# Antibody substitutions against a nucleotidyl transferase domain protein

The target is a polymerase nucleotidyl transferase domain-containing protein from Hyphomicrobiales, possibly just one domain of it. Its site combines helices, strands and loops.

Target sequence: MRRLAEKQRAQVPVEIQPLIDAIKVRLNPESIWLFGSRARGDNRPDSDWDILVALPDDAKPELLDPLVAWTIKNEIGIPATILSTTSSDLAASWNSKNTIAYDVARGGRRLDV

Starting antibody Fv: VH: QVQLQESGPGLVKPSETLSLTCTVSGFSLSDYNSHWVRQAPGKGLEWLGVISSEGLKPYNTPFTSRLTISVDTSKNQFSLKLSSVTAADTAVYYCARQNGLTIDHWGQGTLVTVSS VL: EIVLTQSPDFQSVTPKEKVTITCRASQSLLKLLHWYQQKPDQSPKLLIKHISTLHSGIPSRFSGSGSGTDFTLTINSLEAEDAATYYCQQNVLGIYTFGQGTKLEIK

Backbone model:
């Protein structure tokens, strides 16, 4: 539906595989998206990894607390920004300018998880 | 009912440590995230930090070297220590409870003045 | 770091007017934008959560809207008790930031 306009899945970059593995264990997401300069390919070598995590709509609300994503980043130690949302909220904002979902739709890469 | 009450000295000398306690009732600190927020006279709200129910302690960046938040669940208390204070730290200090993703209950606030 | 800029800083208002306060974020907030009310000499209180959901006990004359970086608090028929300072607040990255506040006073 709205997700039919999604880009093809990309392989997880080896540098962030431990981060993606931790996200999968802790959050049990439906999809994981790389966005920002790393997805566009115009990053510096030391740029943050911008990650959007879409959870099932029936996920426990506690998993959407930004402190959960903060914990994952802190334990793994990779410079990253990890944002969590639901699959419905991601889809609802997919075409809404000035949202993260719009940036993901235009320049993001869905990771093969 | 849910209540939070700040307590501690109202006057602190420059270079010393500001120390406050928040005593809570009507809920368990082990079930909620607990925040400190301050407000300089005539100014806006400034978030200082949080201690999560799991013991994680994110602090606002300017305060990371001076701020300690701690909890004693057996006493229903959590505390703030801010070291090396200056006049810029004069403010009303609030403790507050997070429920879900928002701060839903606030203490009444306590004024701390930093003055020689 | 995420900066929230409110507009206006101050507004003198008449009862029964419609009042609009804006909050602009330096980057996208998802749905993690909330509004607080602080009456003179009182603690803040939660007003609206997740952009548009009224907190329990908040009158229906209050509403919130917006997305991405641009957000609005509306009071559809101002009452005298609504004279207060209003703050937007975000918590997107586990760091909490407030806007500078908008003070409403009764004419």
């Amino acid at each position: 539906m709205r997700r039919l306009a999604e880009k093809q899945r990309a392989q997880v970059p080896v540098e962030i595989q431990p981060l993606i593995d931790a996200i999968k264990v802790r959050l049990n997401p439906e999809s994981i998206w790389l966005f920002g300069s790393r997805a566009r390919g115009d990053n510096r070598p030391d740029s943050d990894w911008d990650i959007l995590v879409a959870l099932p709509d029936d996920a426990k609300p506690e998993l959407l607390d930004p402190l959960v994503a903060w914990t994952i980043k802190n334990e793994i130690g990779i410079p990253a920004t990890i944002l969590s949302t639901t699959s419905s909220d991601l889809a609802a904002s997919w075409n809404s300018k000035n949202t993260i979902a719009y940036d993901v739709a235009r320049g993001g890469r869905r990771l093969d998880v | 009912q849910v209540q939070l009450q700040e307590s501690g000295p109202g006057l602190v000398k420059p270079s010393e440590t500001l120390s406050l306690t928040c005593t809570v009732s009507g809920f368990s600190l082990s079930d909620y995230n607990s925040h400190w927020v301050r407000q300089a006279p005539g100014k806006g709200l400034e978030w200082l930090g949080v201690i999560s129910s799991e013991g994680l302690k994110p602090y606002n960046t300017p305060f990371t070297s001076r701020l300690t938040i701690s909890v004693d669940t057996s006493k229903n208390q959590f505390s703030l220590k801010l070291s090396s204070v200056t006049a810029a730290d004069t403010a009303v200090y609030y403790c507050a409870r997070q429920n879900g993703l928002t701060i839903d209950h606030w203490g009444q606030g306590t004024l701390v003045t930093v003055s020689s | 770091e995420i900066v929230l800029t409110q507009s206006p800083d101050f507004q003198s208002v008449t009862p029964k007017e419609k009042v609009t306060i804006t909050c602009r974020a330096s980057q996208s907030l998802l749905k993690l934008l909330h509004w607080y009310q602080q009456k003179p000499d009182q603690s803040p209180k939660l007003l609206i959560k997740h952009i548009s959901t009224l907190h329990s006990g908040i009158p229906s004359r209050f509403s919130g809207s917006g997305s991405g970086t641009d957000f609005t608090l509306t009071i559809n028929s101002l009452e005298a008790e609504d004279a207060a300072t209003y703050y937007c607040q975000q918590n997107v990255l586990g760091i909490y930031t407030f806007g500078q506040g908008t003070k409403l006073e009764i004419k």

Binder residues are marked HC (heavy chain) or LC (light chain) and numbered sequentially along each chain; unmarked residues belong to the target. All structures are predicted, and the binding outcomes are computed from them rather than measured. Each round is compared with the best design so far, called the reference.

## Round 1

What do HC S52W and LC G94W do together?

Result: Predicted affinity falls sharply. Both original residues graze L67, and the variant cannot be placed reliably. Crowding is plausible, though either tryptophan could be responsible.

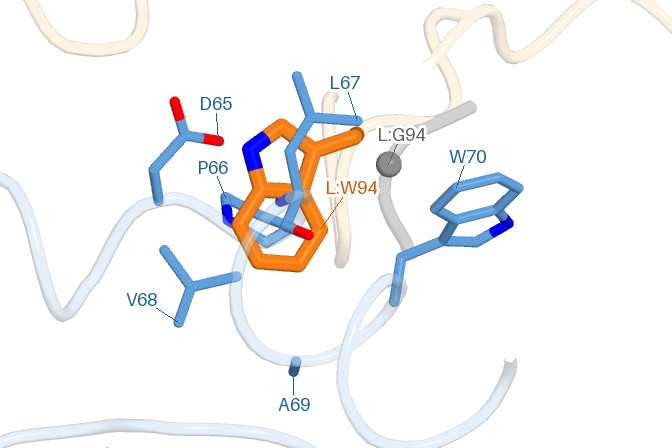
LC G94W is overlaid on the earlier pose near P66, L67 and W70, with the old residue gray, the new orange and the target blue. These views use one predicted model apiece and draw its polar contacts as dashes; the text counts only contacts that most of the models share.

## Round 2

How does LC K31R fare in CDR-L1?

Result: The variant is predicted to bind more weakly. The lysine only brushes D89, and the arginine variant's pose is uncertain. With charge preserved, the loss goes unexplained.

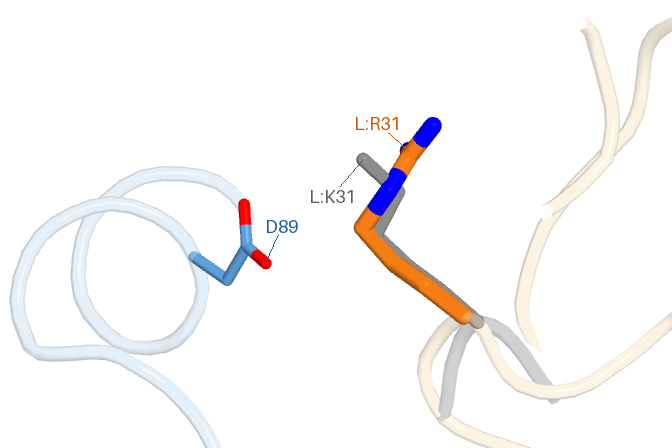
LC K31R is shown with D89.

## Round 3

What follows from LC L32Y, next along that loop?

Result: Predicted affinity rises greatly, making this the reference. Tyrosine keeps leucine's packing against P66 and adds hydrogen bonds to the L64 and S84 backbone, while HC L101 gains contact with L64. Its hydroxyl probably anchors the loop in a way leucine cannot.

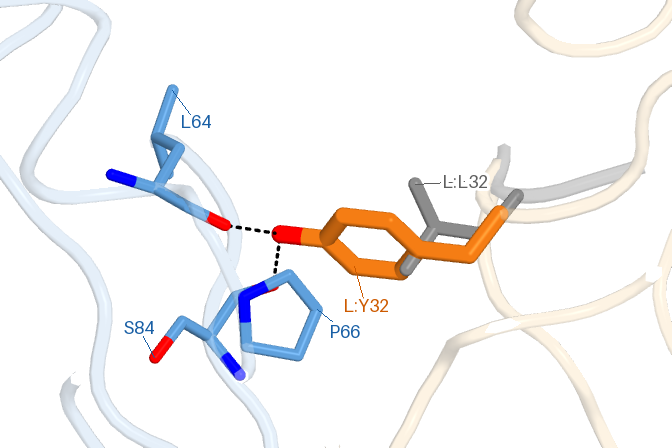
LC L32Y appears with L64, P66 and S84.

## Round 4

What does LC L93W do in CDR-L3?

Result: Predicted affinity drops steeply. Leucine rests against the strand residues T81 and L83, whereas the variant has no dependable pose. The larger ring may not fit there.

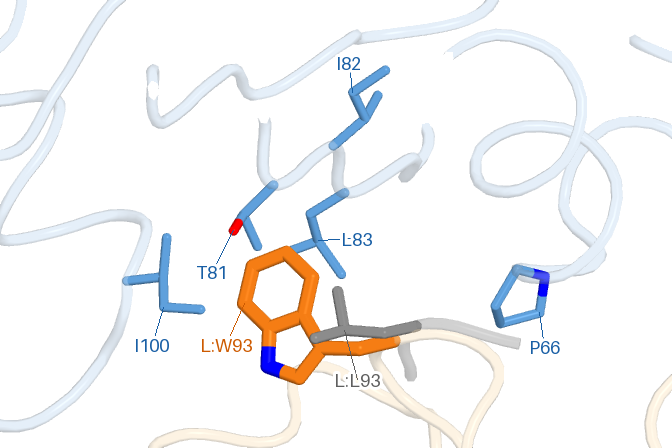
LC L93W is drawn with P66, T81 and L83.

## Round 5

How does LC Y32K compare?

Result: It is predicted to bind much more weakly. Lysine retains the P66 contact and the S84 hydrogen bond but loses the bond to L64. Meanwhile, LC L93 leaves T81 and LC L30 meets L83. A flexible lysine may support the local packing less well.

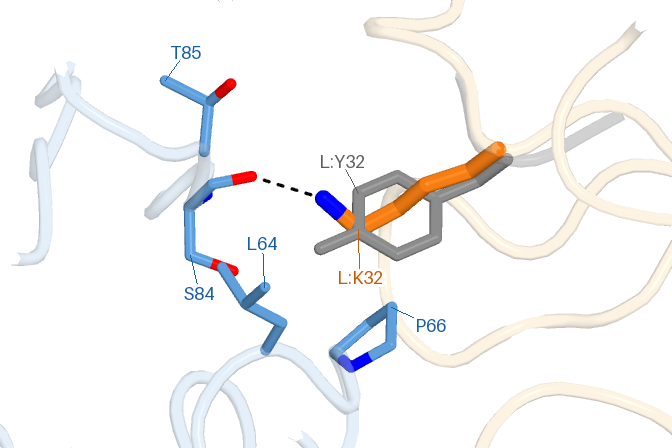
LC Y32K is shown with L64, P66 and S84.

## Round 6

What happens with HC P58V, HC G100K and HC L101Y?

Result: Predicted affinity falls a long way. In the reference, HC P58 in CDR-H2 contacts L67 and W70; in CDR-H3, HC G100 skims D65 and HC L101 covers L64 and D65. The variant's placement is unresolved, but the enlarged CDR-H3 residues may crowd this patch.

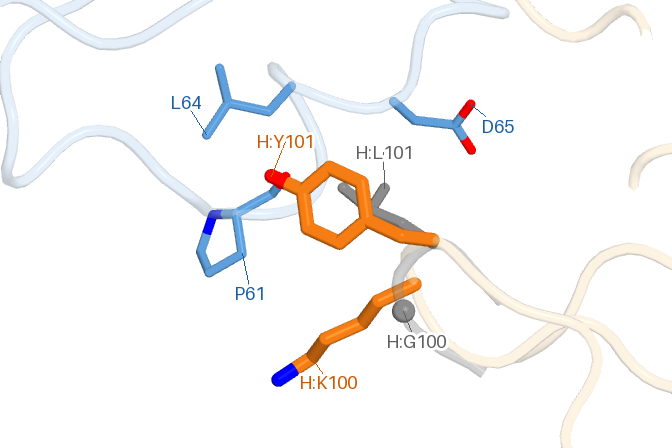
HC L101Y and HC G100K are overlaid on the earlier pose beside P61, L64 and D65.

## Round 7

What comes of pairing HC E54M with LC L30W?

Result: Modelled binding is far weaker. HC M54 loses glutamate's faint contact with R26. LC W30 spreads beyond leucine's partner I100 to residues including L83 and D89, and hydrogen-bonds to T85. However, HC L101 loses L64 and LC L93 loses L83, suggesting that the new contacts disturb existing ones.

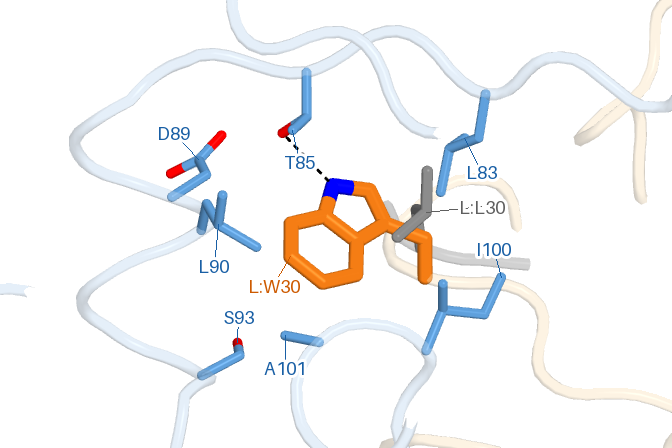
LC L30W appears among L83, T85, D89 and I100.

## Round 8

How do HC S52F and LC G94M fare?

Result: There is a large fall in predicted affinity. Light contacts around P66 and L67 give way to an uncertain pose. As in round 1, at least one position seems short of room.

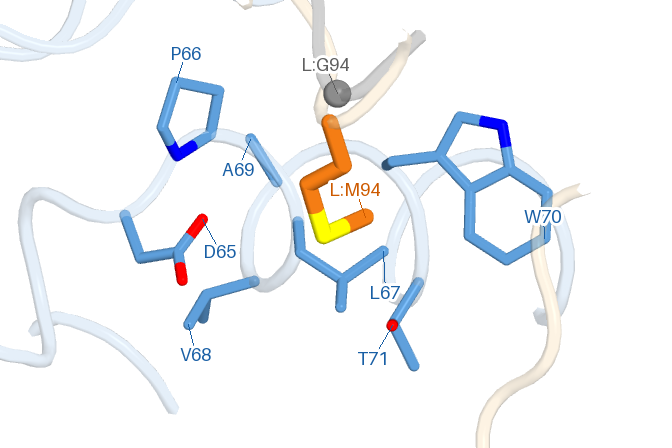
LC G94M is overlaid on the earlier pose near P66, L67 and W70.

## Round 9

What do LC L93I and LC G94A change?

Result: Predicted affinity rises, and both substitutions join the reference. Glycine only grazes P66 and L67, but alanine packs against W70. Isoleucine touches T81 and L83 more lightly than leucine, and LC Y32 loses its P66 packing. The added methyl may fill a small hydrophobic gap, though neither substitution is tested alone.

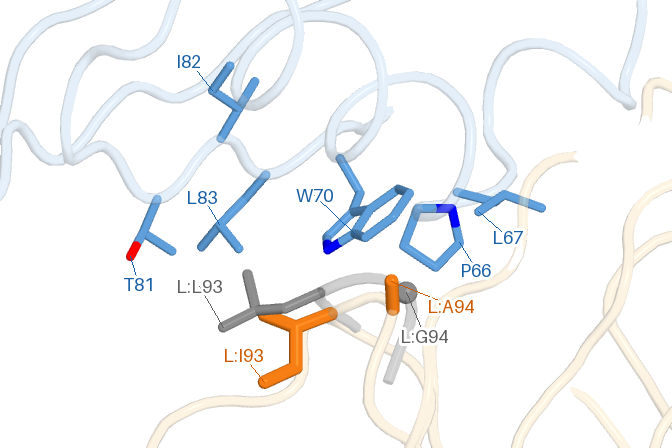
LC L93I and LC G94A are shown with P66, W70, T81 and L83.

## Round 10

What is the effect of HC P58Y with LC L30H?

Result: The pair is predicted to bind far more weakly. Proline lies against L67 and W70, and leucine against I100; their replacements cannot be located with confidence. Added bulk or polarity may suit these hydrophobic surfaces poorly.

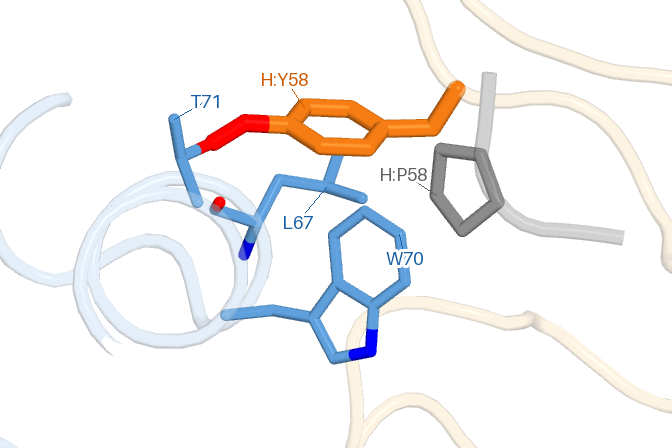
HC P58Y is drawn with L67, W70 and T71.

## Round 11

How does the CDR-H2 trio HC L56N, HC K57Y and HC P58V perform?

Result: The variant is predicted to bind more tightly and becomes the reference. Asparagine keeps the T71 contact, tyrosine only brushes L67 and W70, and valine holds W70 while giving up L67. LC A94 gains packing against P66, hinting at a subtle reseating, but the contacts single out no cause.

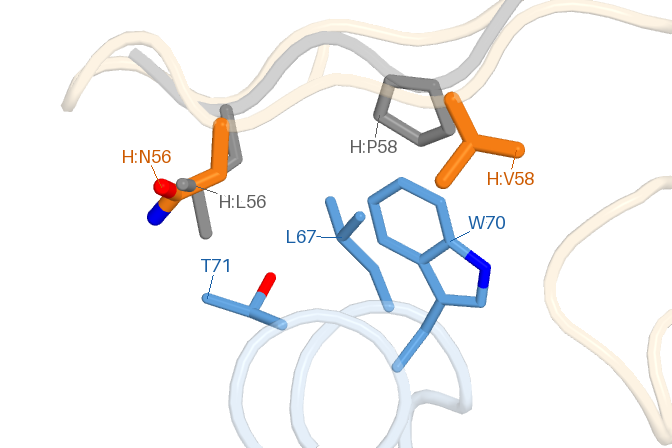
HC L56N and HC P58V appear with L67, W70 and T71.

## Round 12

What follows from HC N56S and LC A94W?

Result: Predicted affinity falls heavily. Serine loosens the T71 contact, while tryptophan extends beyond P66 and W70 to A69, K73 and T81. Touching more surface need not mean fitting better, and excess bulk at LC 94 is again a plausible cause.

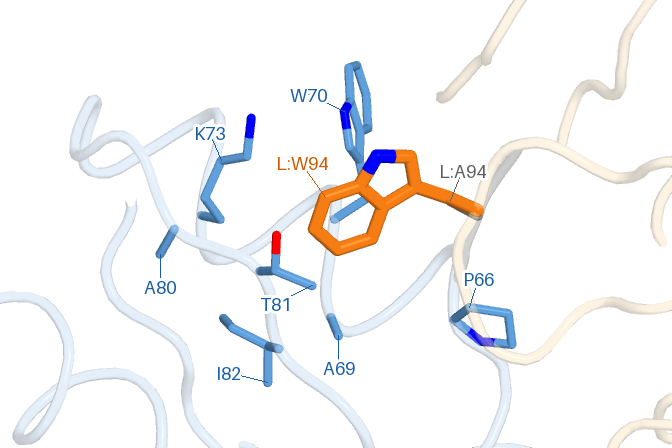
LC A94W is shown among P66, A69, W70, K73 and T81.

## Round 13

What happens with HC S52G, HC N56D and LC Y32H?

Result: Predicted affinity is about unchanged, so the reference stays. Glycine, like serine, skims L67. Aspartate adds L67 packing and a hydrogen bond to T71, while histidine keeps the S84 backbone bond but loses that to L64. Gains and losses may cancel.

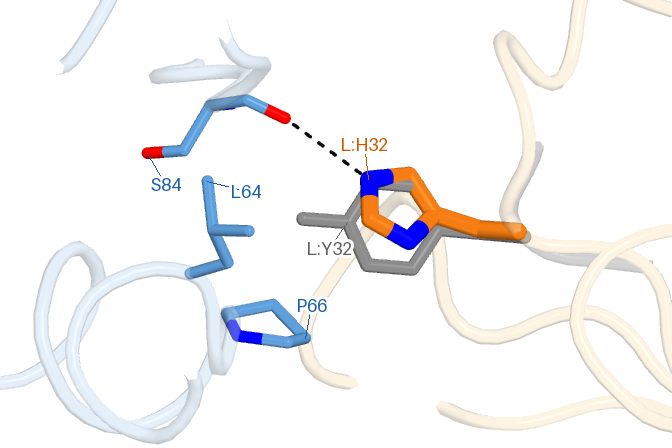
LC Y32H is drawn with L64, P66 and S84.

## Round 14

How do HC N33W and HC V58M compare?

Result: Predicted affinity falls. In CDR-H1, tryptophan trades asparagine's hydrogen bond to D65 for packing against E62, D65, L67 and V68. Methionine adds L67 alongside W70. Other contacts shift, with HC N56 losing T71 and LC A94 losing P66. The extra packing apparently fails to repay these losses.

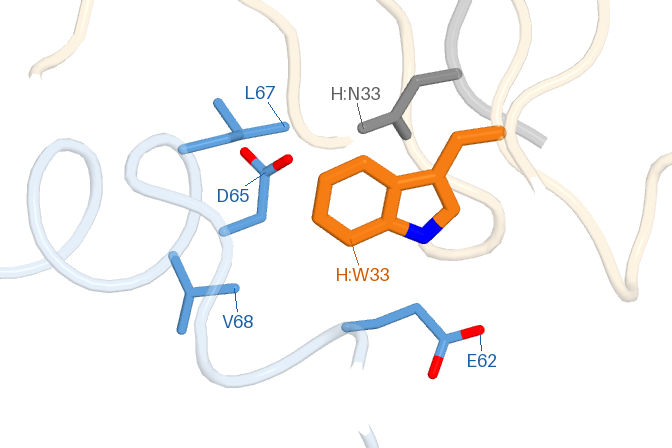
HC N33W appears with E62, D65, L67 and V68.

## Round 15

What do LC K31H and LC Y32D do together?

Result: Much weaker binding is predicted. In this reference, LC K31 forms a salt bridge with D89, which histidine scarcely reaches. Aspartate loses tyrosine's backbone bonds, probably because it is too short. Either loss could contribute.

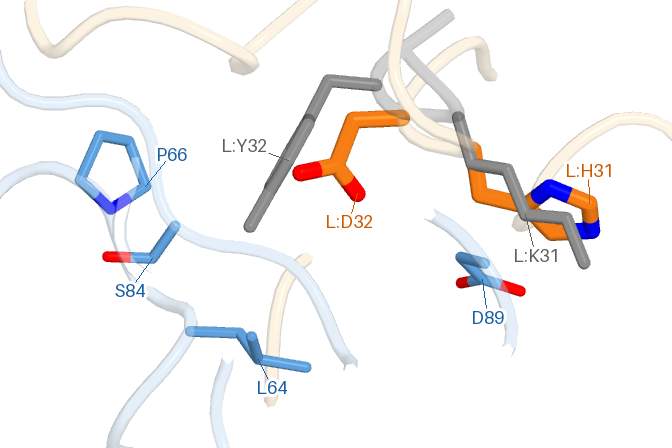
LC K31H and LC Y32D are shown with L64, S84 and D89.

## Round 16

What comes of HC Q98L with LC Y32R?

Result: Predicted affinity holds roughly level, and the reference is kept. In CDR-H3, leucine gives up glutamine's hydrogen bond to D65. Arginine preserves the L64 and S84 backbone bonds and packs against L64, although LC K31 loses its D89 packing. Arginine seems able to stand in for tyrosine in this combination.

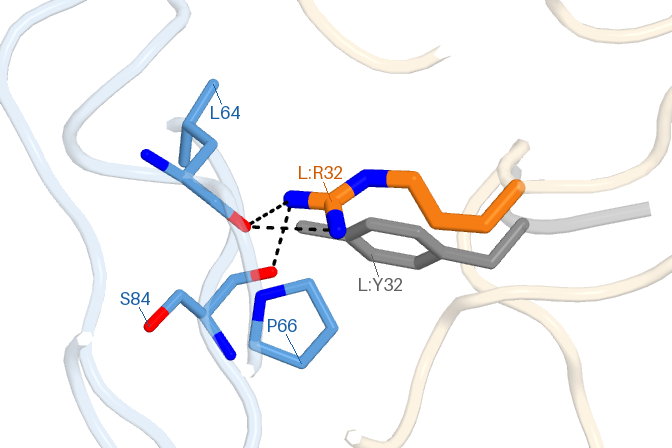
LC Y32R is drawn with L64, P66 and S84.

## The best design and what the predictions favor

The best design comes from round 11: VH: QVQLQESGPGLVKPSETLSLTCTVSGFSLSDYNSHWVRQAPGKGLEWLGVISSEGNYVYNTPFTSRLTISVDTSKNQFSLKLSSVTAADTAVYYCARQNGLTIDHWGQGTLVTVSS VL: EIVLTQSPDFQSVTPKEKVTITCRASQSLLKYLHWYQQKPDQSPKLLIKHISTLHSGIPSRFSGSGSGTDFTLTINSLEAEDAATYYCQQNVIAIYTFGQGTKLEIK

It carries HC L56N, HC K57Y, HC P58V, LC L32Y, LC L93I and LC G94A. Its interface is confidently modelled, and its predicted affinity is far above that of the start.

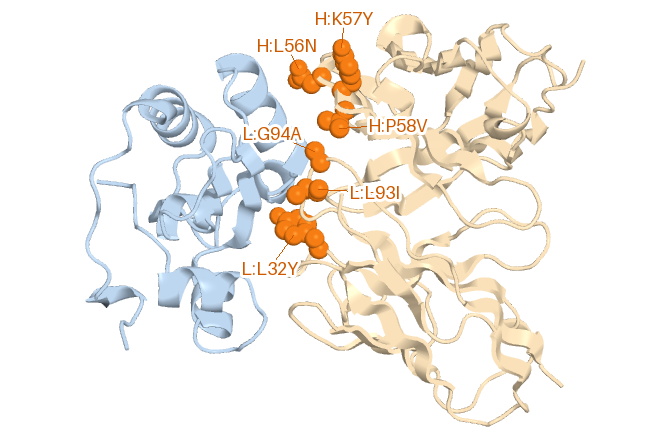
The final complex shows the target in pale blue, the binder in pale orange and side chains differing from the start as orange spheres.

The predictions favor a side chain at LC 32 that hydrogen-bonds to the target backbone at L64 and S84. Tyrosine has the clearest support; histidine and arginine appear tolerated in combinations, while lysine fares poorly. Other polar contacts come from LC K31 at D89, LC S28 at the I100 backbone, and HC N33 and HC Q98 at D65, although HC Q98 may be replaceable.

For packing, they favor modest side chains: alanine at LC 94 against P66 and W70, valine at HC 58 against W70, asparagine at HC 56 against T71, and leucines at LC 30 against I100 and HC 101 against L64 and D65.

They disfavor arginine at LC 31 and tryptophan at LC 93. Judging from combined substitutions only, they also argue against aspartate at LC 32 and bulky replacements at LC 30, LC 94, HC 33 and HC 52, even where these touch more of the target.